# Side-chain swaps in a minibinder against Enterovirga phasin

The target is a phasin protein from Enterovirga.

Target sequence: MVNLDSFTKLSREGADAALKSFTALSTGAQAVTSESVDYVKRSFEAGQKASEQLLGAKTLDVAMQIQGDYLRSSYEGLVAQTAKMGQLAVSVAKDAAAPLETLMAKPTVS

Starting minibinder: SDADAAADAAMARRFRELMQRNLDFLDLLDALRGELGEAAETIAFFTRLRMKILTKIYRRWRRSRRQ

Every structure and every effect on binding described here comes from computation, not from measurement.

## 1. N22H

N22H, in the binder's first helix, scores level with the starting design, our initial reference. Asn22 hydrogen-bonds to the target's Gln67 and rests against Leu71, and histidine does both. Either polar side chain seems able to serve Gln67, and Asn22 stays.

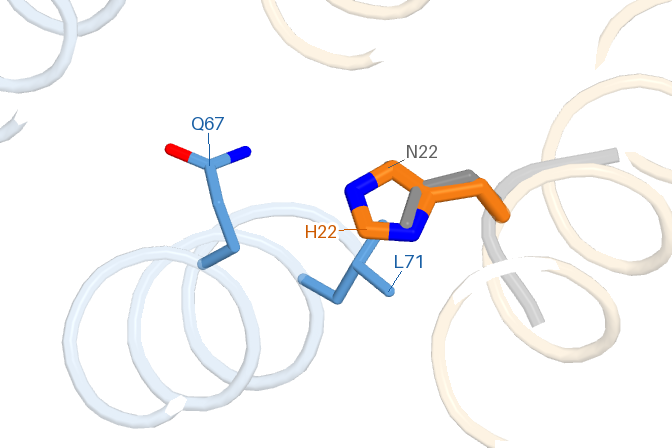
N22H beside the target's Gln67 and Leu71, with the old side chain gray, the new one orange and target residues blue. Dashes in these pictures mark polar contacts in a single prediction; the description keeps to bonds found in a majority of the models.

## 2. F15N

With F15N, also in helix 1, the variant scores far below the reference. Phe15 lies against the target's Met64, whereas the asparagine variant cannot be placed reliably on the target, so it has no trustworthy contacts to compare. A small amide is probably a poor substitute for a large nonpolar group beside methionine. Phe15 is kept.

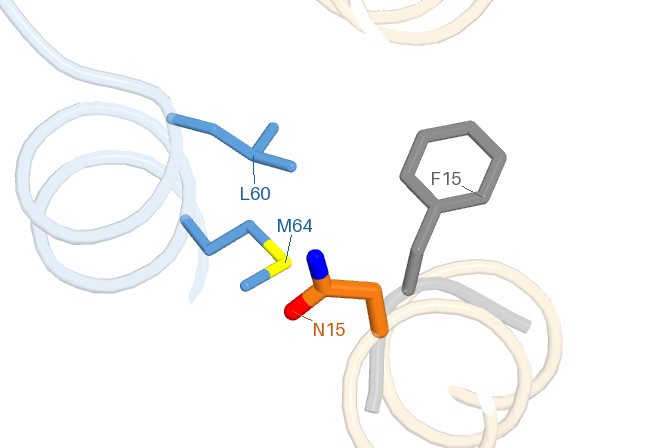
F15N, with the variant laid onto the earlier design's pose, near the target's Leu60 and Met64.

## 3. R21F

The helix 1 swap R21F is computed to be neutral. Arg21 leans on the target's Leu71, and phenylalanine takes over that contact. This suggests that the charge is dispensable here, and that a ring offers no more than arginine's aliphatic stem.

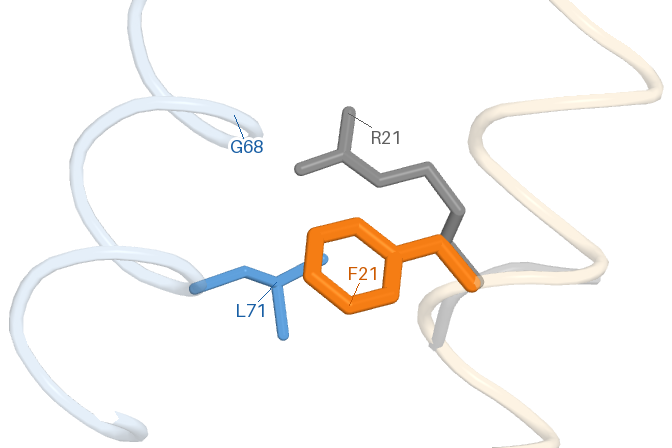
R21F with the target's Gly68 and Leu71.

## 4. E38K

Reversing a charge in helix 2 with E38K leaves the score about where it was. Glu38 only grazes the target's Val40, while lysine settles against it more fully. Valine offers neither charge a partner, which may explain the indifference.

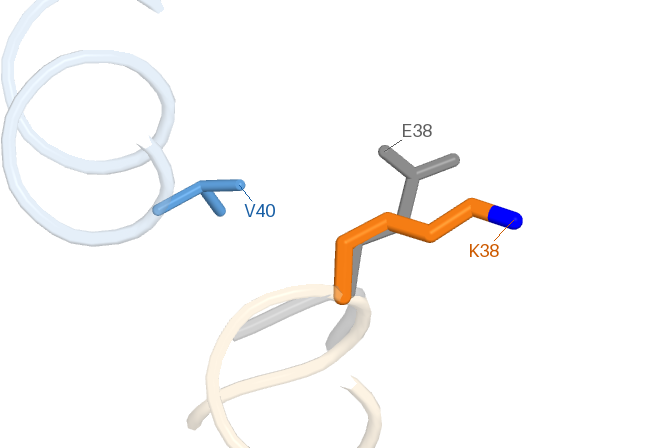
E38K next to the target's Val40.

## 5. L54N

L54N, in helix 2, scores on a par with the reference. The binder's Leu54 sits among the target's Leu54, Ala63, Met64 and Gln67. Asparagine keeps only Ala63, adding a hydrogen bond to its backbone, and the binder's Arg50 loses touch with the target's Ser51. The new bond may offset some lost packing, but the site is more forgiving than its contacts suggest.

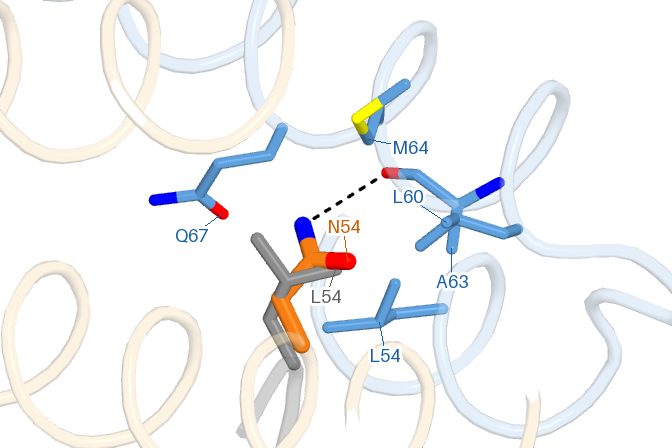
L54N among the target's Leu54, Leu60, Ala63, Met64 and Gln67.

## 6. R21Y

R21Y brings no appreciable computed change. Tyrosine just brushes the target's Leu71, where arginine made firmer contact, and the binder's Asn22 also slips off that leucine. Meanwhile the binder's Arg50 gains hydrogen bonds to the target backbone at Ala50 and Ile66. As with phenylalanine, a ring at position 21 brings no net benefit.

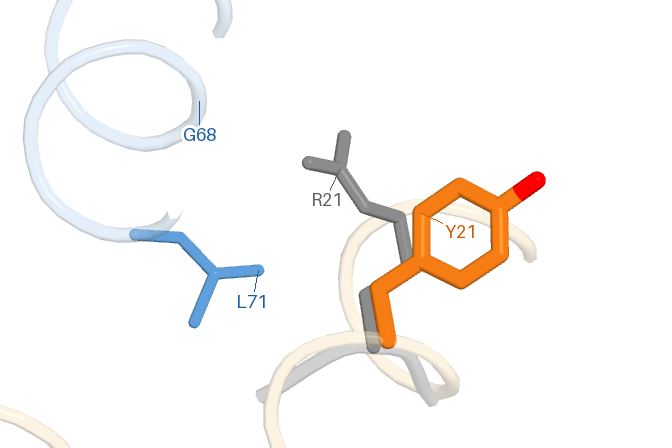
R21Y with the target's Gly68 and Leu71.

## 7. W61L

Toward the end of helix 2, W61L is computed to be unfavorable. Trp61 covers the target's Leu60. Leucine still reaches it and also meets Thr59, but two other pairings disappear: the binder's Phe15 with the target's Met64, and the binder's Ile57 with Leu60. The broad indole may help hold this whole nonpolar cluster together, and Trp61 is retained.

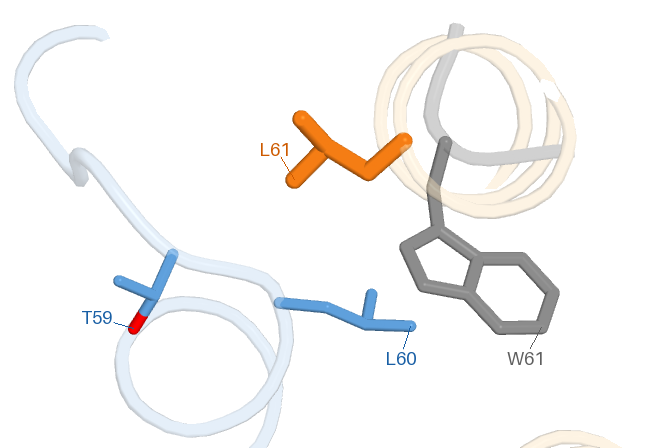
W61L beside the target's Thr59 and Leu60.

## 8. L54Q

The L54Q variant ties with the reference. Of the binder leucine's partners, glutamine keeps the target's Ala63 and Met64 and gives up Leu54 and Gln67. It makes no hydrogen bond to the target, so the tolerance of amides here probably does not depend on the bond seen with asparagine.

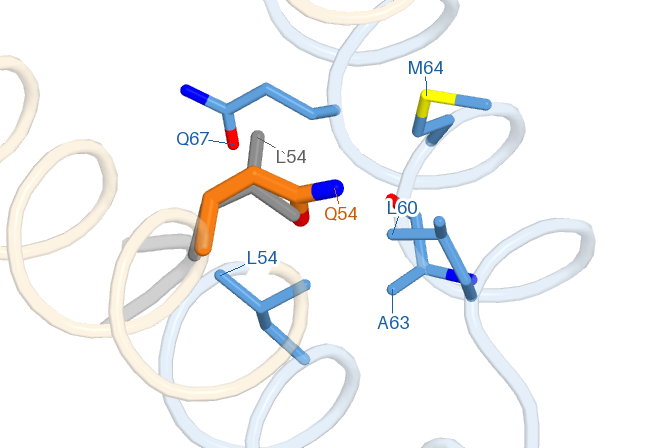
L54Q among the target's Leu54, Leu60, Ala63, Met64 and Gln67.

## 9. L36F and L49K

Together, L36F in helix 1 and L49K in helix 2 score above the reference. Leu36 touches only the target's Leu78, while phenylalanine spreads across Tyr39, Leu78, Gln81 and Thr82. Position 49 merely skims the target's Ser51, as leucine or as lysine. Elsewhere, the binder's Glu38 closes on the target's Val40, its Leu28 and Leu32 let go of Leu78, and its Ile43 leaves Tyr39.

The ring's wider reach over a partly nonpolar surface is a plausible explanation, but neither swap is tested alone, so neither can take the credit. Both carry forward in the new reference.

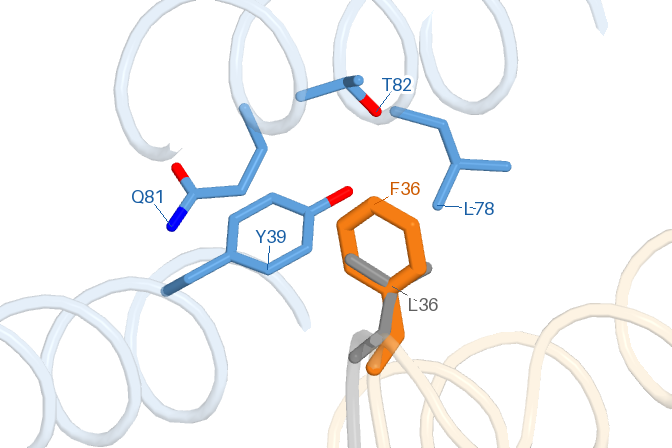
L36F with the target's Tyr39, Leu78, Gln81 and Thr82.

## 10. E38L

E38L scores much like the new reference. Leucine lies against the target's Val40, as glutamate now does, and the binder's Asn22 gains some packing with the target's Gln67. Acidic, basic and nonpolar side chains have all fared alike at position 38, so this contact seems to contribute little.

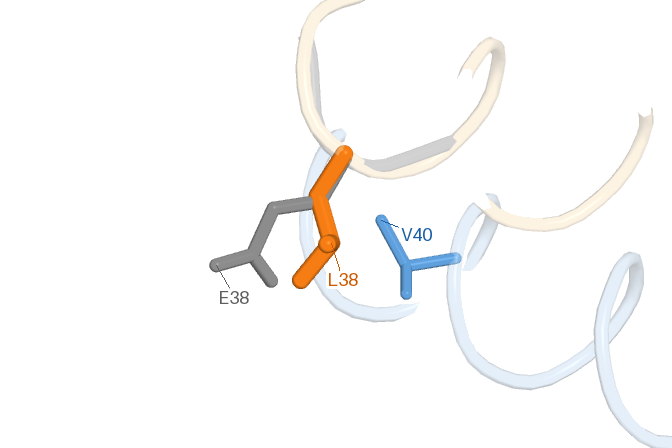
E38L next to the target's Val40.

## 11. F15M

Swapping in methionine with F15M makes no real difference to the score. It preserves phenylalanine's contact with the target's Met64. Set beside the asparagine result, this suggests that binder position 15 needs nonpolar bulk, though not necessarily a ring.

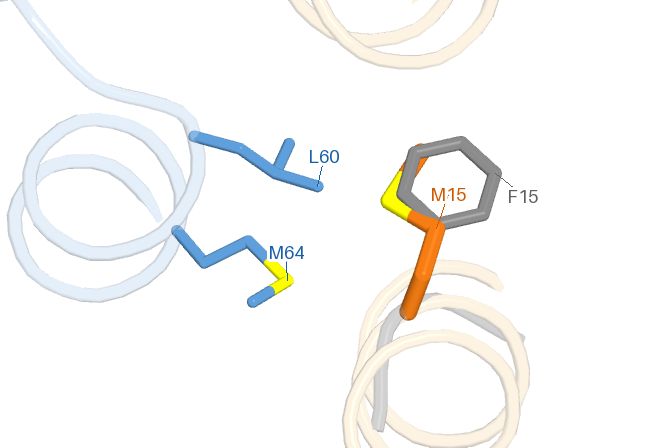
F15M near the target's Leu60 and Met64.

## 12. I57L

In helix 2, I57L comes out computationally neutral. Ile57 nestles against the target's Leu60 and Ala63, which leucine touches only lightly, while the binder's Ile43 picks up the target's Tyr70. Moving the branch point loosens the local fit at no evident net cost.

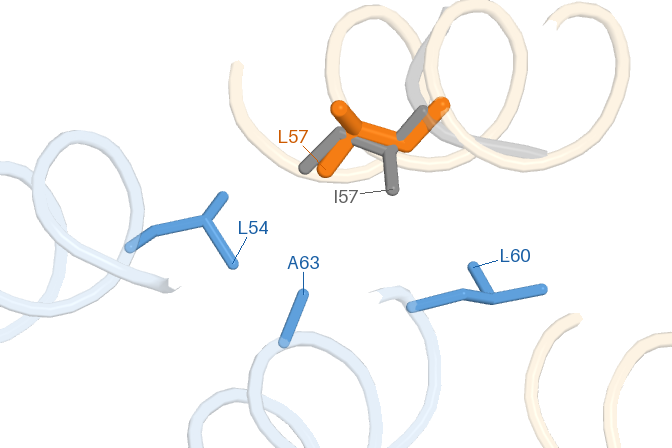
I57L with the target's Leu54, Leu60 and Ala63.

## 13. F46Q

F46Q, midway along helix 2, scores neither above nor below the reference. Phe46 lies across the target's Phe44, Gly47 and Gln48. Glutamine keeps the first two and hydrogen-bonds to the backbone of Phe44.

Farther away, the binder's Arg21 bonds to the target's Gly68 backbone and its Ile57 meets the target's Leu54. The binder's Phe25 and Thr42 lose the target's Tyr75 and Ser43, respectively. These gains and losses may roughly cancel.

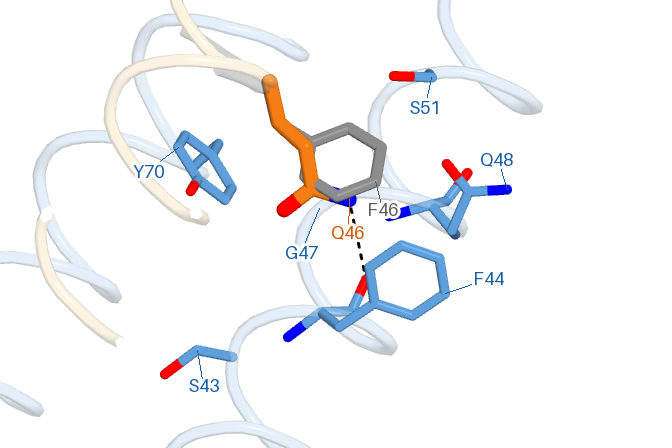
F46Q with the target's Ser43, Phe44, Gly47, Gln48, Ser51 and Tyr70.

## 14. L28M

The computed effect of L28M in helix 1 is negligible. Methionine rests on the target's Tyr75 just as leucine does, although the binder's Leu29 loses the target's Leu78. Either nonpolar chain appears to suit the tyrosine.

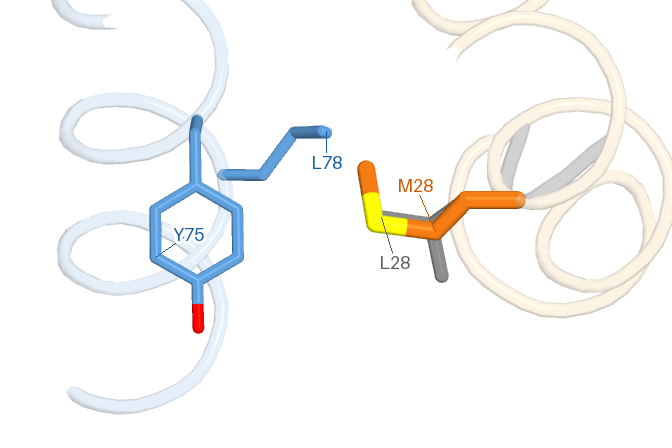
L28M near the target's Tyr75 and Leu78.

## 15. F25I and A39V

Combining F25I in helix 1 with A39V in helix 2 gives a variant that scores below the reference. Phe25 spans the target's Leu71, Ser74, Tyr75 and Leu78, and the shorter isoleucine holds only Leu71 and Tyr75. Valine at binder position 39 keeps alanine's partners, the target's Tyr39 and Val40. The binder's Thr42 loses the target's Ser43, and its Arg21 gains a hydrogen bond to the Gly68 backbone.

Lost aromatic coverage could be responsible, as could crowding by valine, and the pair cannot separate the two. Neither swap is kept.

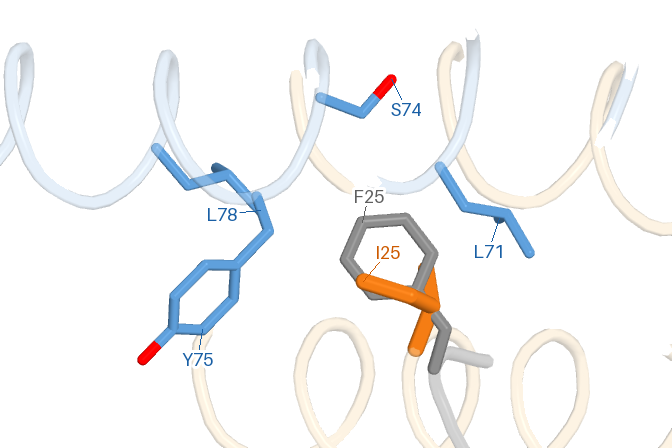
F25I against the target's Leu71, Ser74, Tyr75 and Leu78.

## 16. I43L

With I43L in helix 2, the score holds steady. Leucine keeps isoleucine's contact with the target's Ser43 and extends to Leu78, which the binder's Leu29 gives up. One binder side chain seems simply to stand in for another there.

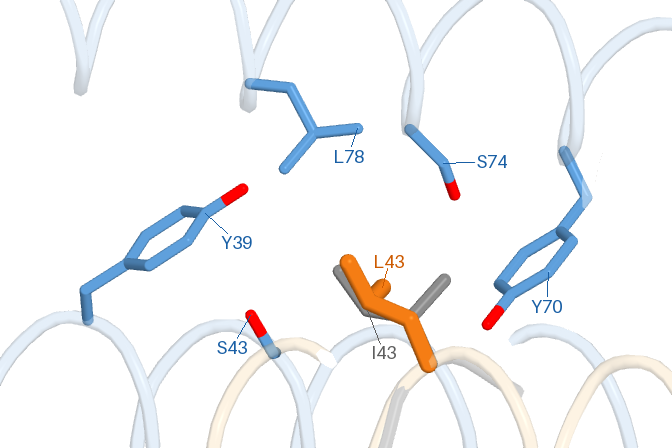
I43L with the target's Tyr39, Ser43, Tyr70, Ser74 and Leu78.

## 17. R50H

R50H, in helix 2, is computed to be favorable. Arg50 contacts the target's Ala50, Leu54, Gln67 and Tyr70, with a hydrogen bond to Gln67. Histidine keeps all of this and also fits against Gly47 and Ser51, hydrogen-bonding to the backbone of both and to the Ser51 side chain. The binder's Leu54 gains contact with the target's Leu54 as well.

A compact ring that can donate and accept hydrogen bonds probably suits this site, lined partly by small residues, better than a long, flexible cation does. This variant becomes the reference.

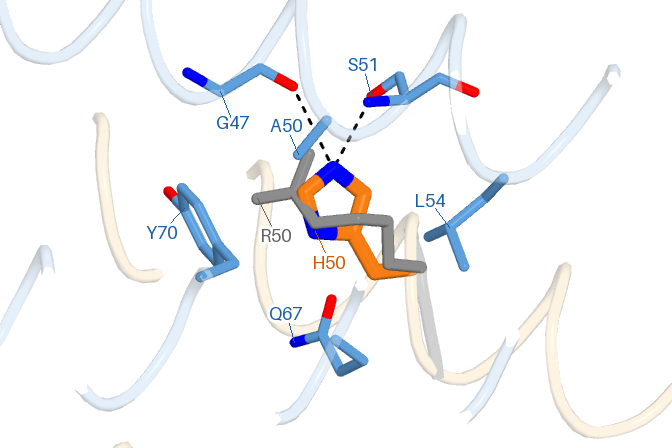
R50H among the target's Gly47, Ala50, Ser51, Leu54, Gln67 and Tyr70.

## 18. A39H and T42A

The helix 2 pair A39H and T42A is computed to be unfavorable. Histidine keeps alanine's contacts with the target's Tyr39 and Val40 and adds Ser36, including a backbone hydrogen bond. Thr42 sits against the target's Ser43 and Phe44, but alanine there makes no consistent contact. The binder's Phe36 also loses the target's Tyr39 and Gln81.

The larger histidine may displace Phe36, or trimming the threonine may remove useful support. The effects cannot be separated, and both swaps are dropped.

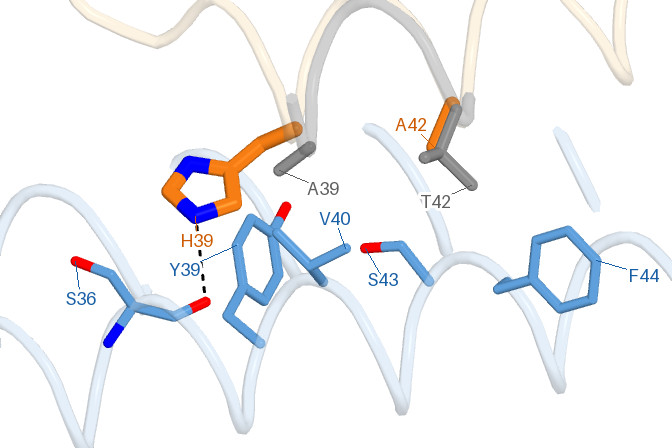
A39H and T42A with the target's Ser36, Tyr39, Val40, Ser43 and Phe44.

## 19. I43M and F46M

I43M and F46M, both in helix 2, score about even with the reference. Met43 trades the target's Ser43 for Tyr39 and Leu78, while Met46 keeps the ring's partners, Phe44, Gly47 and Gln48. The binder's Ile53 gains the target's Ser51, but His50 loses its bond to that residue's backbone. The binder's Asn22 and Leu54 also part from the target's Leu71 and Met64, respectively. The contacts shift without net gain, and the reference stands.

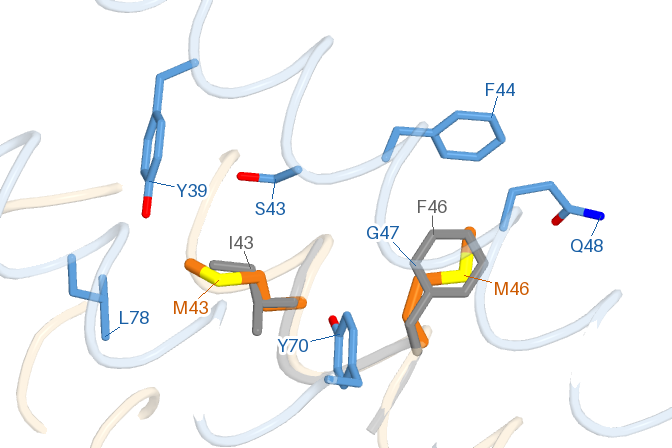
I43M and F46M with the target's Tyr39, Ser43, Phe44, Gly47, Gln48, Tyr70 and Leu78.

## The final design and what the target wants

The best design carries L36F, L49K and R50H. It scores far above the start, and its interface is predicted with confidence.

Final sequence: SDADAAADAAMARRFRELMQRNLDFLDLLDALRGEFGEAAETIAFFTRKHMKILTKIYRRWRRSRRQ

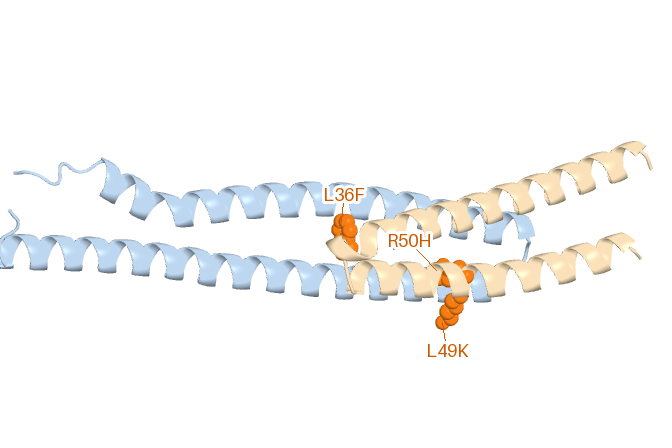
The whole final complex, with the target pale blue, the binder pale orange and the side chains that differ from the start as orange spheres.

The predictions favor two binder helices laying mostly nonpolar side chains along the helical target, around a polar center. At one end, the target's Leu60 and Met64 call for bulk: tryptophan at binder position 61, and phenylalanine or methionine at 15. The binder's Met11 and Leu18, and the salt bridge from its Arg14 to the target's Asp61, also sit here but are untested.

At the center, histidine is favored over arginine at binder position 50, where it hydrogen-bonds to the target's Gly47, Ser51 and Gln67. Asparagine or histidine at binder position 22 gives Gln67 another partner. Toward the other end, the binder's Phe25 and Phe36 cover the surface around the target's Leu78, although the evidence for both, and for the accompanying Lys49, comes only from paired swaps.

Binder positions 21, 28, 38, 43, 46, 54 and 57 accept the alternatives tried without predicted gain, so an extra contact or hydrogen bond is not enough in itself. The predictions argue most strongly against a small polar residue at 15, and also against shrinking Trp61 to leucine. They likewise disfavor both pairs that enlarge the binder's Ala39 while trimming Phe25 or Thr42.